The starting design was a 65-residue minibinder with two helices, modelled against a bacterial NUDIX domain-containing protein. All structures and binding outcomes described here came from computation, not from measurement.

Target sequence: MSTRQYPSRPFVGVGGIVFIDGRVVLVKRRHEPLAGQWSLPGGAIELGETLHEGLRRELREEIGIETSVGPLVELFDRITHDTEGRVRYHYVLADYLCHHLSGELRPGSDAEAVALADPADLSSYAVTKTATAVIRRAVDLAVQGESPGSHRDR

Starting binder sequence: SDEEADEPDNQLLTKINAAGFLTRRALRKAEESGGDEGLIARLRKILRRLKRAASAVKRRIRRRQ

Predicted structure:
Amino acid sequence: MSTRQYPSRPFVGVGGIVFIDGRVVLVKRRHEPLAGQWSLPGGAIELGETLHEGLRRELREEIGIETSVGPLVELFDRITHDTEGRVRYHYVLADYLCHHLSGELRPGSDAEAVALADPADLSSYAVTKTATAVIRRAVDLAVQGESPGSHRDR
Amino acid sequence: SDEEADEPDNQLLTKINAAGFLTRRALRKAEESGGDEGLIARLRKILRRLKRAASAVKRRIRRRQ
């Protein structure tokens, strides 16, 4: 989004890994920095929001669903430079596993399209390496469940 | 925050989804292995039951919101 360019400080962003019938929800971005690319739904939090509040709001706005927020999957930096080496975008991003509660998927005003993708075959969507890794980690997290303490009972 | 993730029904949805992922993997393997139709039908039934269980849990979460 153009209003996020050349910030005086980093933004905090959130992303949701939402599985519906074993497929992950992706959005095709309408606006920069990722215009025309498929990515996880999400966006920047607003002043006064927790990470979870912002994520639920973004999922309602972008893909039309109510969700509950599960565990954090990945926290990372997204820093983009312009051709002159200036920082154009700077985000700290938190991606969470999320559960669909209600609502039908539809693209919101900030999304060009919405899709359900097989997490084992993301190649047709050309998502970033980071998004691919986060989605795979979310599947592994879901499948293993939470191991208590130092060791899972084995 | 971690409080929402730790809610019992949130954790229950995580486990139901995990069972769904494992069942879908088994279903795909059964289909690739030459199609034991009885096994395939049973695996599909398991997936339908998991979806119904998830729906019941989702209804409980929504009632608290």

The binder's first helix made most of the contacts. Near its start, E4 paired with target H52 and R56. Further along, N10, L13, T14 and N17 gathered around H99, on a target strand. Binder F21 and L22 covered a hydrophobic patch formed by target F19, V139, A142 and V143, while R24 and R28 formed salt bridges with the target's loop residues D21 and D118, respectively. From the second helix, K51 also reached target D21, and K58, I61 and R62 lay along target H100 to S102.

## Step 1: Positions 1, 21 and 25

The combination S1D+F21L+R25N was predicted to weaken binding. The binder adopted a different pose, in which L21 touched target F19, A142 and V143 but lacked the phenylalanine's contacts with G22 and V139. Binder positions 1 and 25 made at most glancing contact before or after. A smaller side chain may have filled the hydrophobic patch less well, though the simultaneous replacements left the cause open. The starting design remained the incumbent, the best so far.

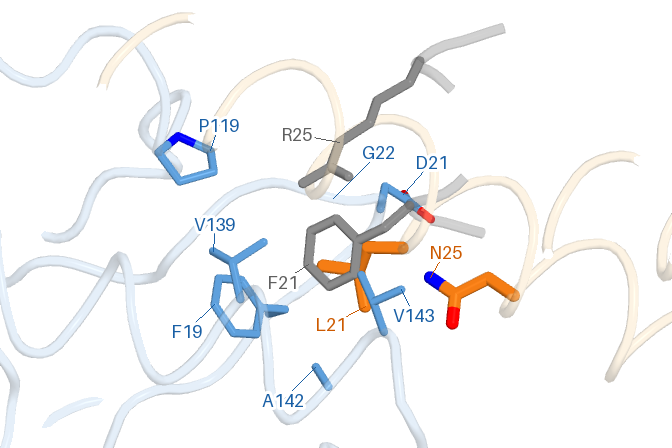
F21L and R25N near target F19, D21, V139, A142 and V143, with old side chains gray, new ones orange and target residues blue. In every panel, a dashed line is a polar contact in that particular model; the text counts only contacts that most of the models share.

## Step 2: Position 24

R24P was disfavored by the calculation. The arginine had formed a salt bridge with target D21, hydrogen-bonded to its backbone and rested against G22. Proline kept only packing against D21. It has neither the charge nor the hydrogen-bond donors of arginine, and it may also have strained the first helix.

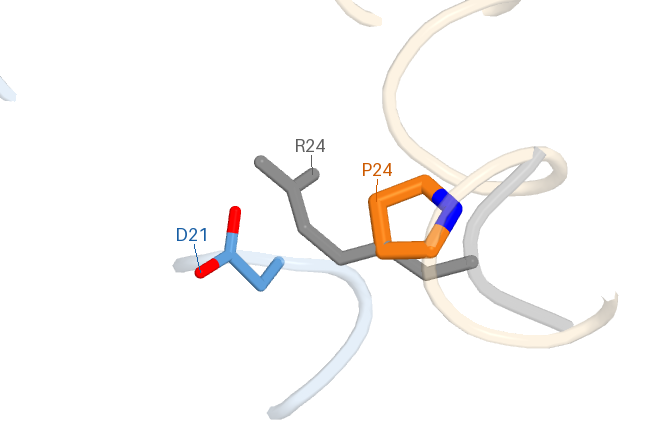
R24P beside target D21, with the old binder laid onto the new pose.

## Step 3: Position 13

With L13F, predicted binding was much weaker. Leucine had sat against target H99, but the variant could not be placed with confidence, so its contacts could not be read. One possibility was that a rigid ring did not fit where leucine had.

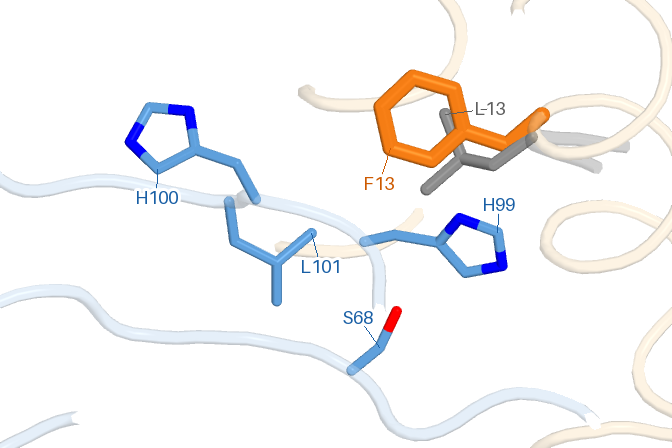
L13F among target S68, H99, H100 and L101.

## Step 4: Position 51

K51R left predicted binding essentially unchanged, and the incumbent stayed. Arginine made the same salt bridge from the second helix to target D21 as lysine had, suggesting that either positive side chain could serve.

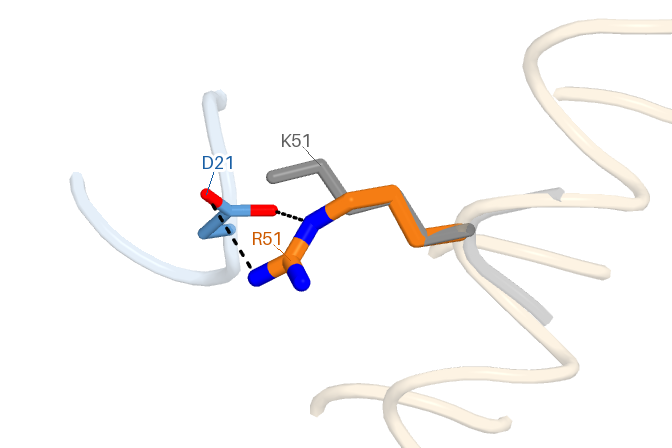
K51R and target D21.

## Step 5: Position 5

The calculation was indifferent to A5K, which was not kept. Alanine had touched target G70, whereas lysine found no lasting partner. Meanwhile binder E3 took over from E4 against target H52 and R56. This end of the helix seemed able to present either glutamate to the same site.

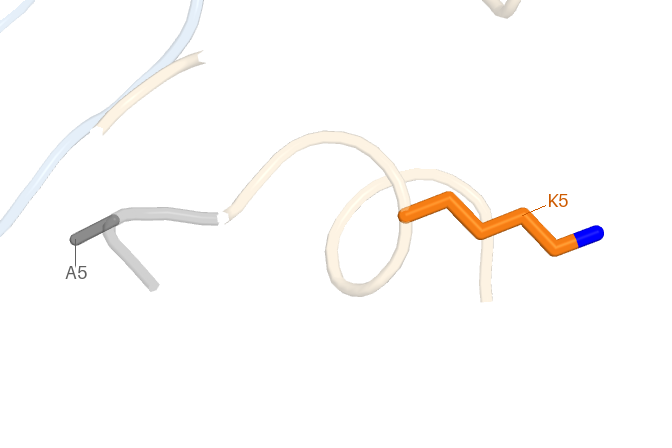
A5K, with the old binder laid onto the new pose and no target residue near enough to draw.

## Step 6: Position 14

The T14D variant was expected to be a weaker binder. Aspartate preserved threonine's hydrogen bond to target H99 and added packing against H99 and A142. The pose shifted, however: binder N10 and N17 lost their hydrogen bonds to H99, and N10 also lost its bond to the target's V69 backbone. A charged group here apparently kept its own interaction at the expense of its neighbors'.

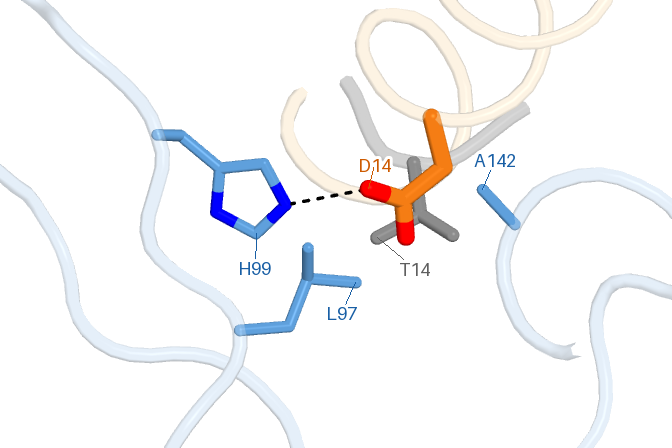
T14D near target L97, H99 and A142.

## Step 7: Position 13

L13W was strongly disfavored by the calculation. As with phenylalanine, leucine's contact with target H99 gave way to a model with no reliable placement. Both aromatics pointed to the same inference, that there was little room for a bulky ring against this strand.

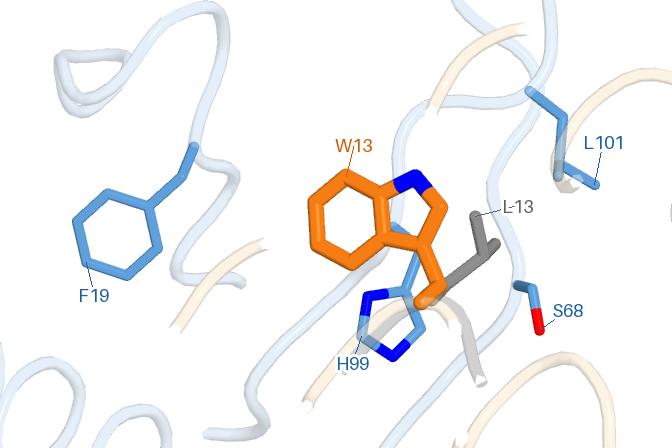
L13W among target F19, S68, H99 and L101.

## Step 8: Position 17

N17E was predicted to strengthen binding, and the variant became the incumbent. Glutamate hydrogen-bonded to target H99, as asparagine had. Elsewhere, binder T14 gained packing on target A142 and E4 a hydrogen bond to S68, while the second helix loosened slightly at target H100 and S102. The longer, charged side chain may have met the histidine more comfortably, but the contacts did not clearly account for the gain.

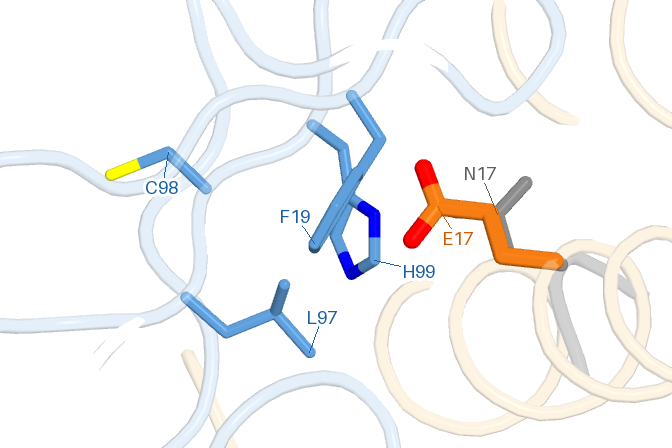
N17E near target F19, L97, C98 and H99.

## Step 9: Position 24

R24Q weakened predicted binding sharply. Glutamine retained the hydrogen bond to the target's D21 backbone and the packing on that residue, but no longer reached G22. That bond alone was evidently insufficient. Taken with the proline result, this suggested that arginine's length and its positive charge near an acidic loop mattered.

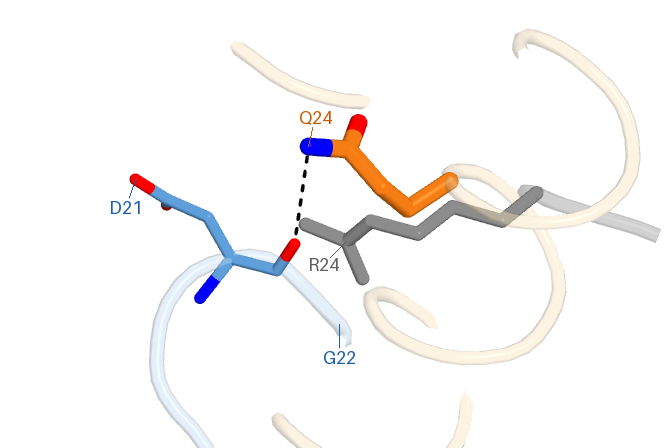
R24Q beside target D21 and G22.

## Step 10: Position 25

Predicted binding was stronger with R25I, which joined N17E in the incumbent. Arginine had only grazed target V139, whereas isoleucine packed against P119. Binder F21 also reached P119, and K15 gained a hydrogen bond to the target's A142 backbone, although A18 drew back from A142 and V143. A compact nonpolar side chain probably suited the proline ring better, extending the hydrophobic contact around F21.

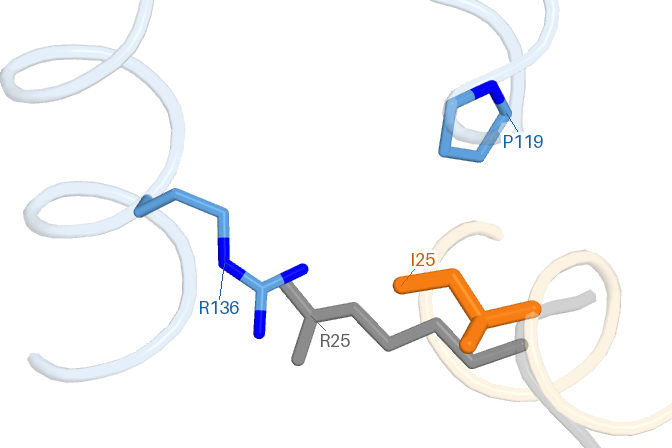
R25I near target P119 and R136, with the old binder laid onto the new pose.

## Step 11: Position 58

K58E was expected to make a far weaker binder. Glutamate still lay against target H100 and L101, but lysine's hydrogen bonds to the H100 side chain and backbone were gone. Lysine can donate to a backbone carbonyl and a carboxylate cannot, which plausibly cost the second helix its anchor.

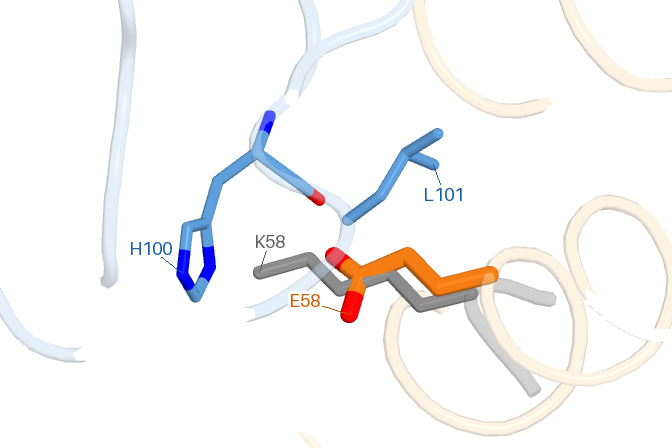
K58E against target H100 and L101.

## Step 12: Positions 18, 21 and 63

The calculation disfavored A18G+F21I+R63E. Isoleucine at binder position 21 kept target F19 and V139 and touched G22, but lost the phenylalanine's reach to P119 and I135. Position 18 remained marginal to the interface, and position 63 stayed off it. As in step 1, losing the aromatic ring was a reasonable suspect, but its effect was not isolated.

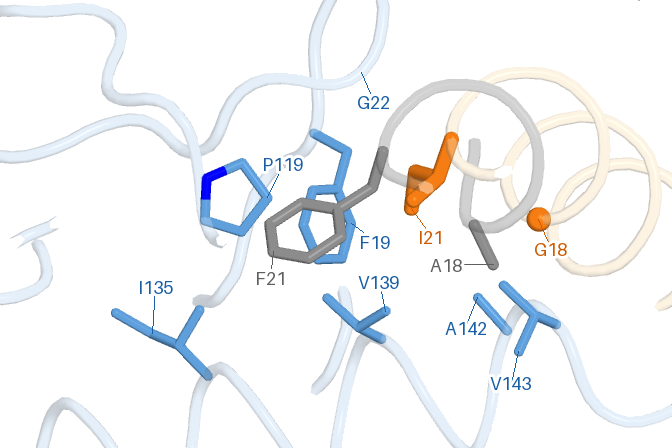
F21I and A18G near target F19, G22, P119, I135, V139, A142 and V143.

## Step 13: Positions 4, 24 and 58

E4M+R24K+K58P was predicted to weaken binding greatly, and no dependable pose emerged. The original residues had held separate parts of the target: E4 at H52 and R56, R24 at the D21 loop, and K58 at H100. Proline could also have disrupted the second helix. With so much disturbed, the result could not show whether lysine alone would do at position 24.

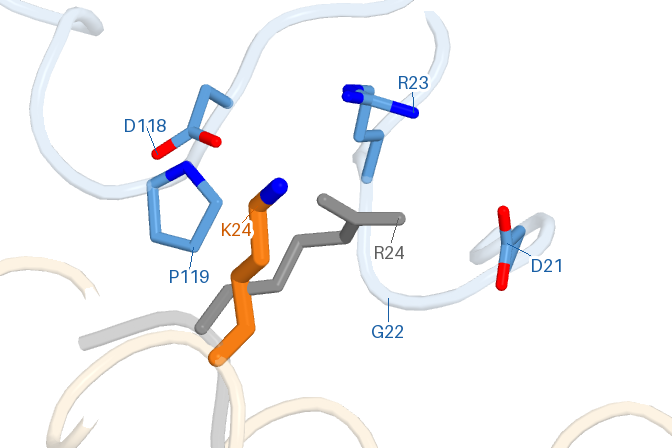
R24K near target D21, G22, R23, D118 and P119, with the variant laid onto the earlier design's pose.

## Step 14: Positions 18, 28 and 53

A18G+R28K+A53R was favored by the calculation, and all three replacements were carried forward. Binder R28 had formed salt bridges with target D118 and D121, yet K28 only brushed D118. G18 hardly met the target, and R53, like the alanine before it, made no sustained contact. The pose shifted, with binder E3 replacing E4 at target H52 and R56. These contacts offered no clear explanation, and no single replacement could be credited; A18G had also been part of the disfavored set in step 12.

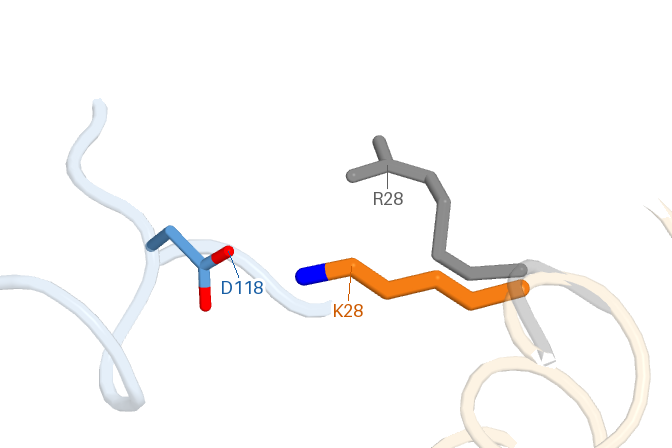
R28K near target D118, with the old binder laid onto the new pose.

## Step 15: Position 37

E37Q made no appreciable difference to predicted binding and was not adopted. Neither side chain engaged the target from this part of the second helix, so removing the charge presumably had little to act on.

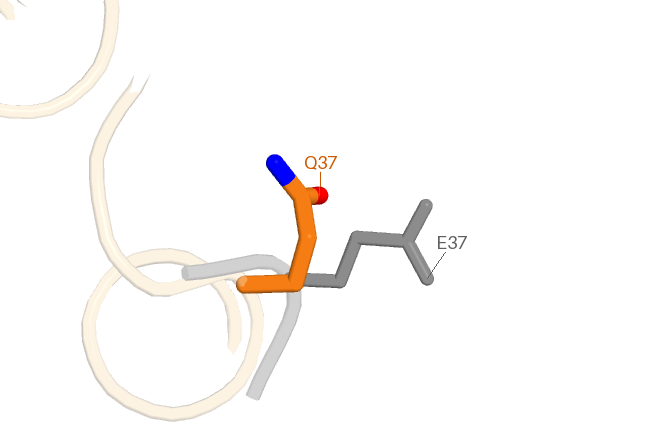
E37Q, with no target residue close enough to be shown.

## Step 16: Positions 14, 17 and 22

For T14Y+E17I+L22F, predicted binding was far weaker. Tyrosine spread across target P71, L97, H99, L141 and A142 and hydrogen-bonded to the L141 backbone, but gave up threonine's bond to H99. Binder N10 lost its backbone bond to H99 as well. I17 and F22 kept their predecessors' packing on target F19 and V143, respectively. The broader contact may not have repaid the lost polar interactions, though the effects of the replacements could not be separated.

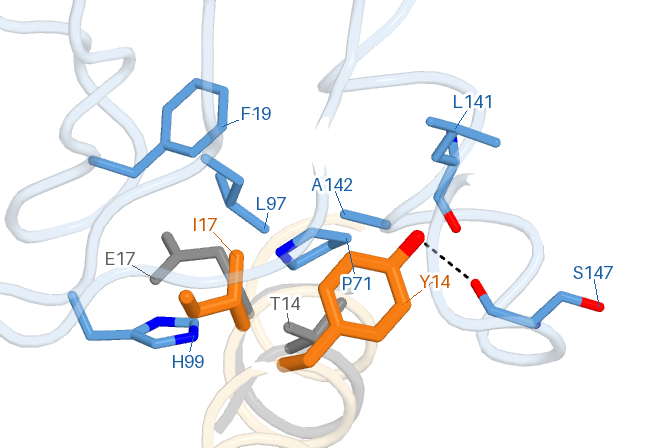
T14Y and E17I near target F19, P71, L97, H99, L141 and A142.

## Step 17: Position 58

The calculation came out heavily against K58D. Lysine had hydrogen-bonded to the target's H100 backbone and packed along H100 and L101, while the aspartate variant had no trustworthy pose. Like glutamate, aspartate lacks a side-chain donor, and it is also too short to reproduce much of lysine's packing.

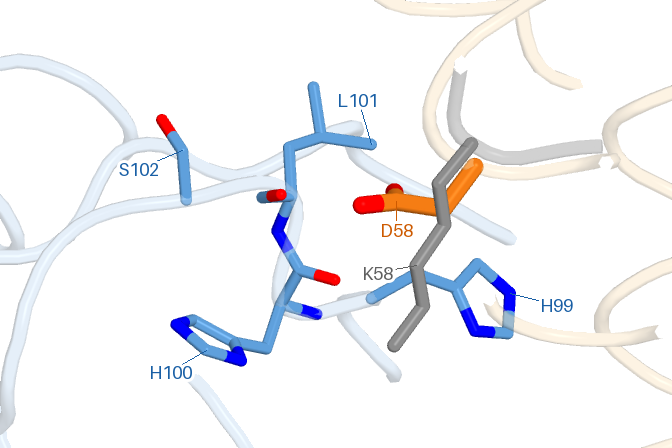
K58D near target H99, H100, L101 and S102, with the variant laid onto the earlier design's pose.

## The resulting design and what the target prefers

The best design was the incumbent from step 14, carrying N17E+A18G+R25I+R28K+A53R. Its interface was modelled with confidence, and it was expected to be a much stronger binder than the start.

Final binder sequence: SDEEADEPDNQLLTKIEGAGFLTRIALKKAEESGGDEGLIARLRKILRRLKRRASAVKRRIRRRQ

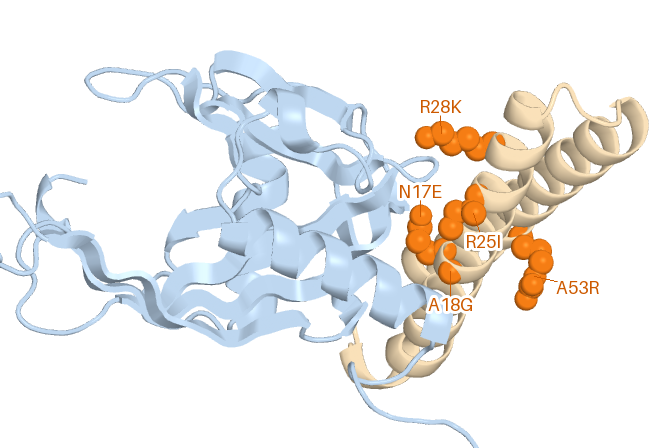
The whole final complex, with the target pale blue, the binder pale orange and side chains that differ from the start as orange spheres.

Around target H99, the predictions favored leucine at binder position 13, threonine at 14 and glutamate at 17, with N10 hydrogen-bonding to the target's strands. In the final model, E17 rested on target F19 and no longer bonded to H99. Aromatics at 13 and aspartate at 14 were the things to avoid.

On the hydrophobic patch, the favored designs kept F21 against target F19 and V139, and L22 against V143, although neither position was tested alone. Isoleucine was preferred to arginine at 25, where it was first modelled against target P119, a contact that was not among the final model's main ones.

The clearest polar preferences were for long, positive side chains: arginine at 24 for the target's D21 loop, and lysine at 58 for its H100 backbone. Proline or glutamine at 24, and either acid at 58, weakened predicted binding. Binder I61 and R62 continued the contact along target L101. There was more latitude at position 51, where lysine and arginine served equally, and near the N-terminus, where either E3 or E4 could meet target H52 and R56.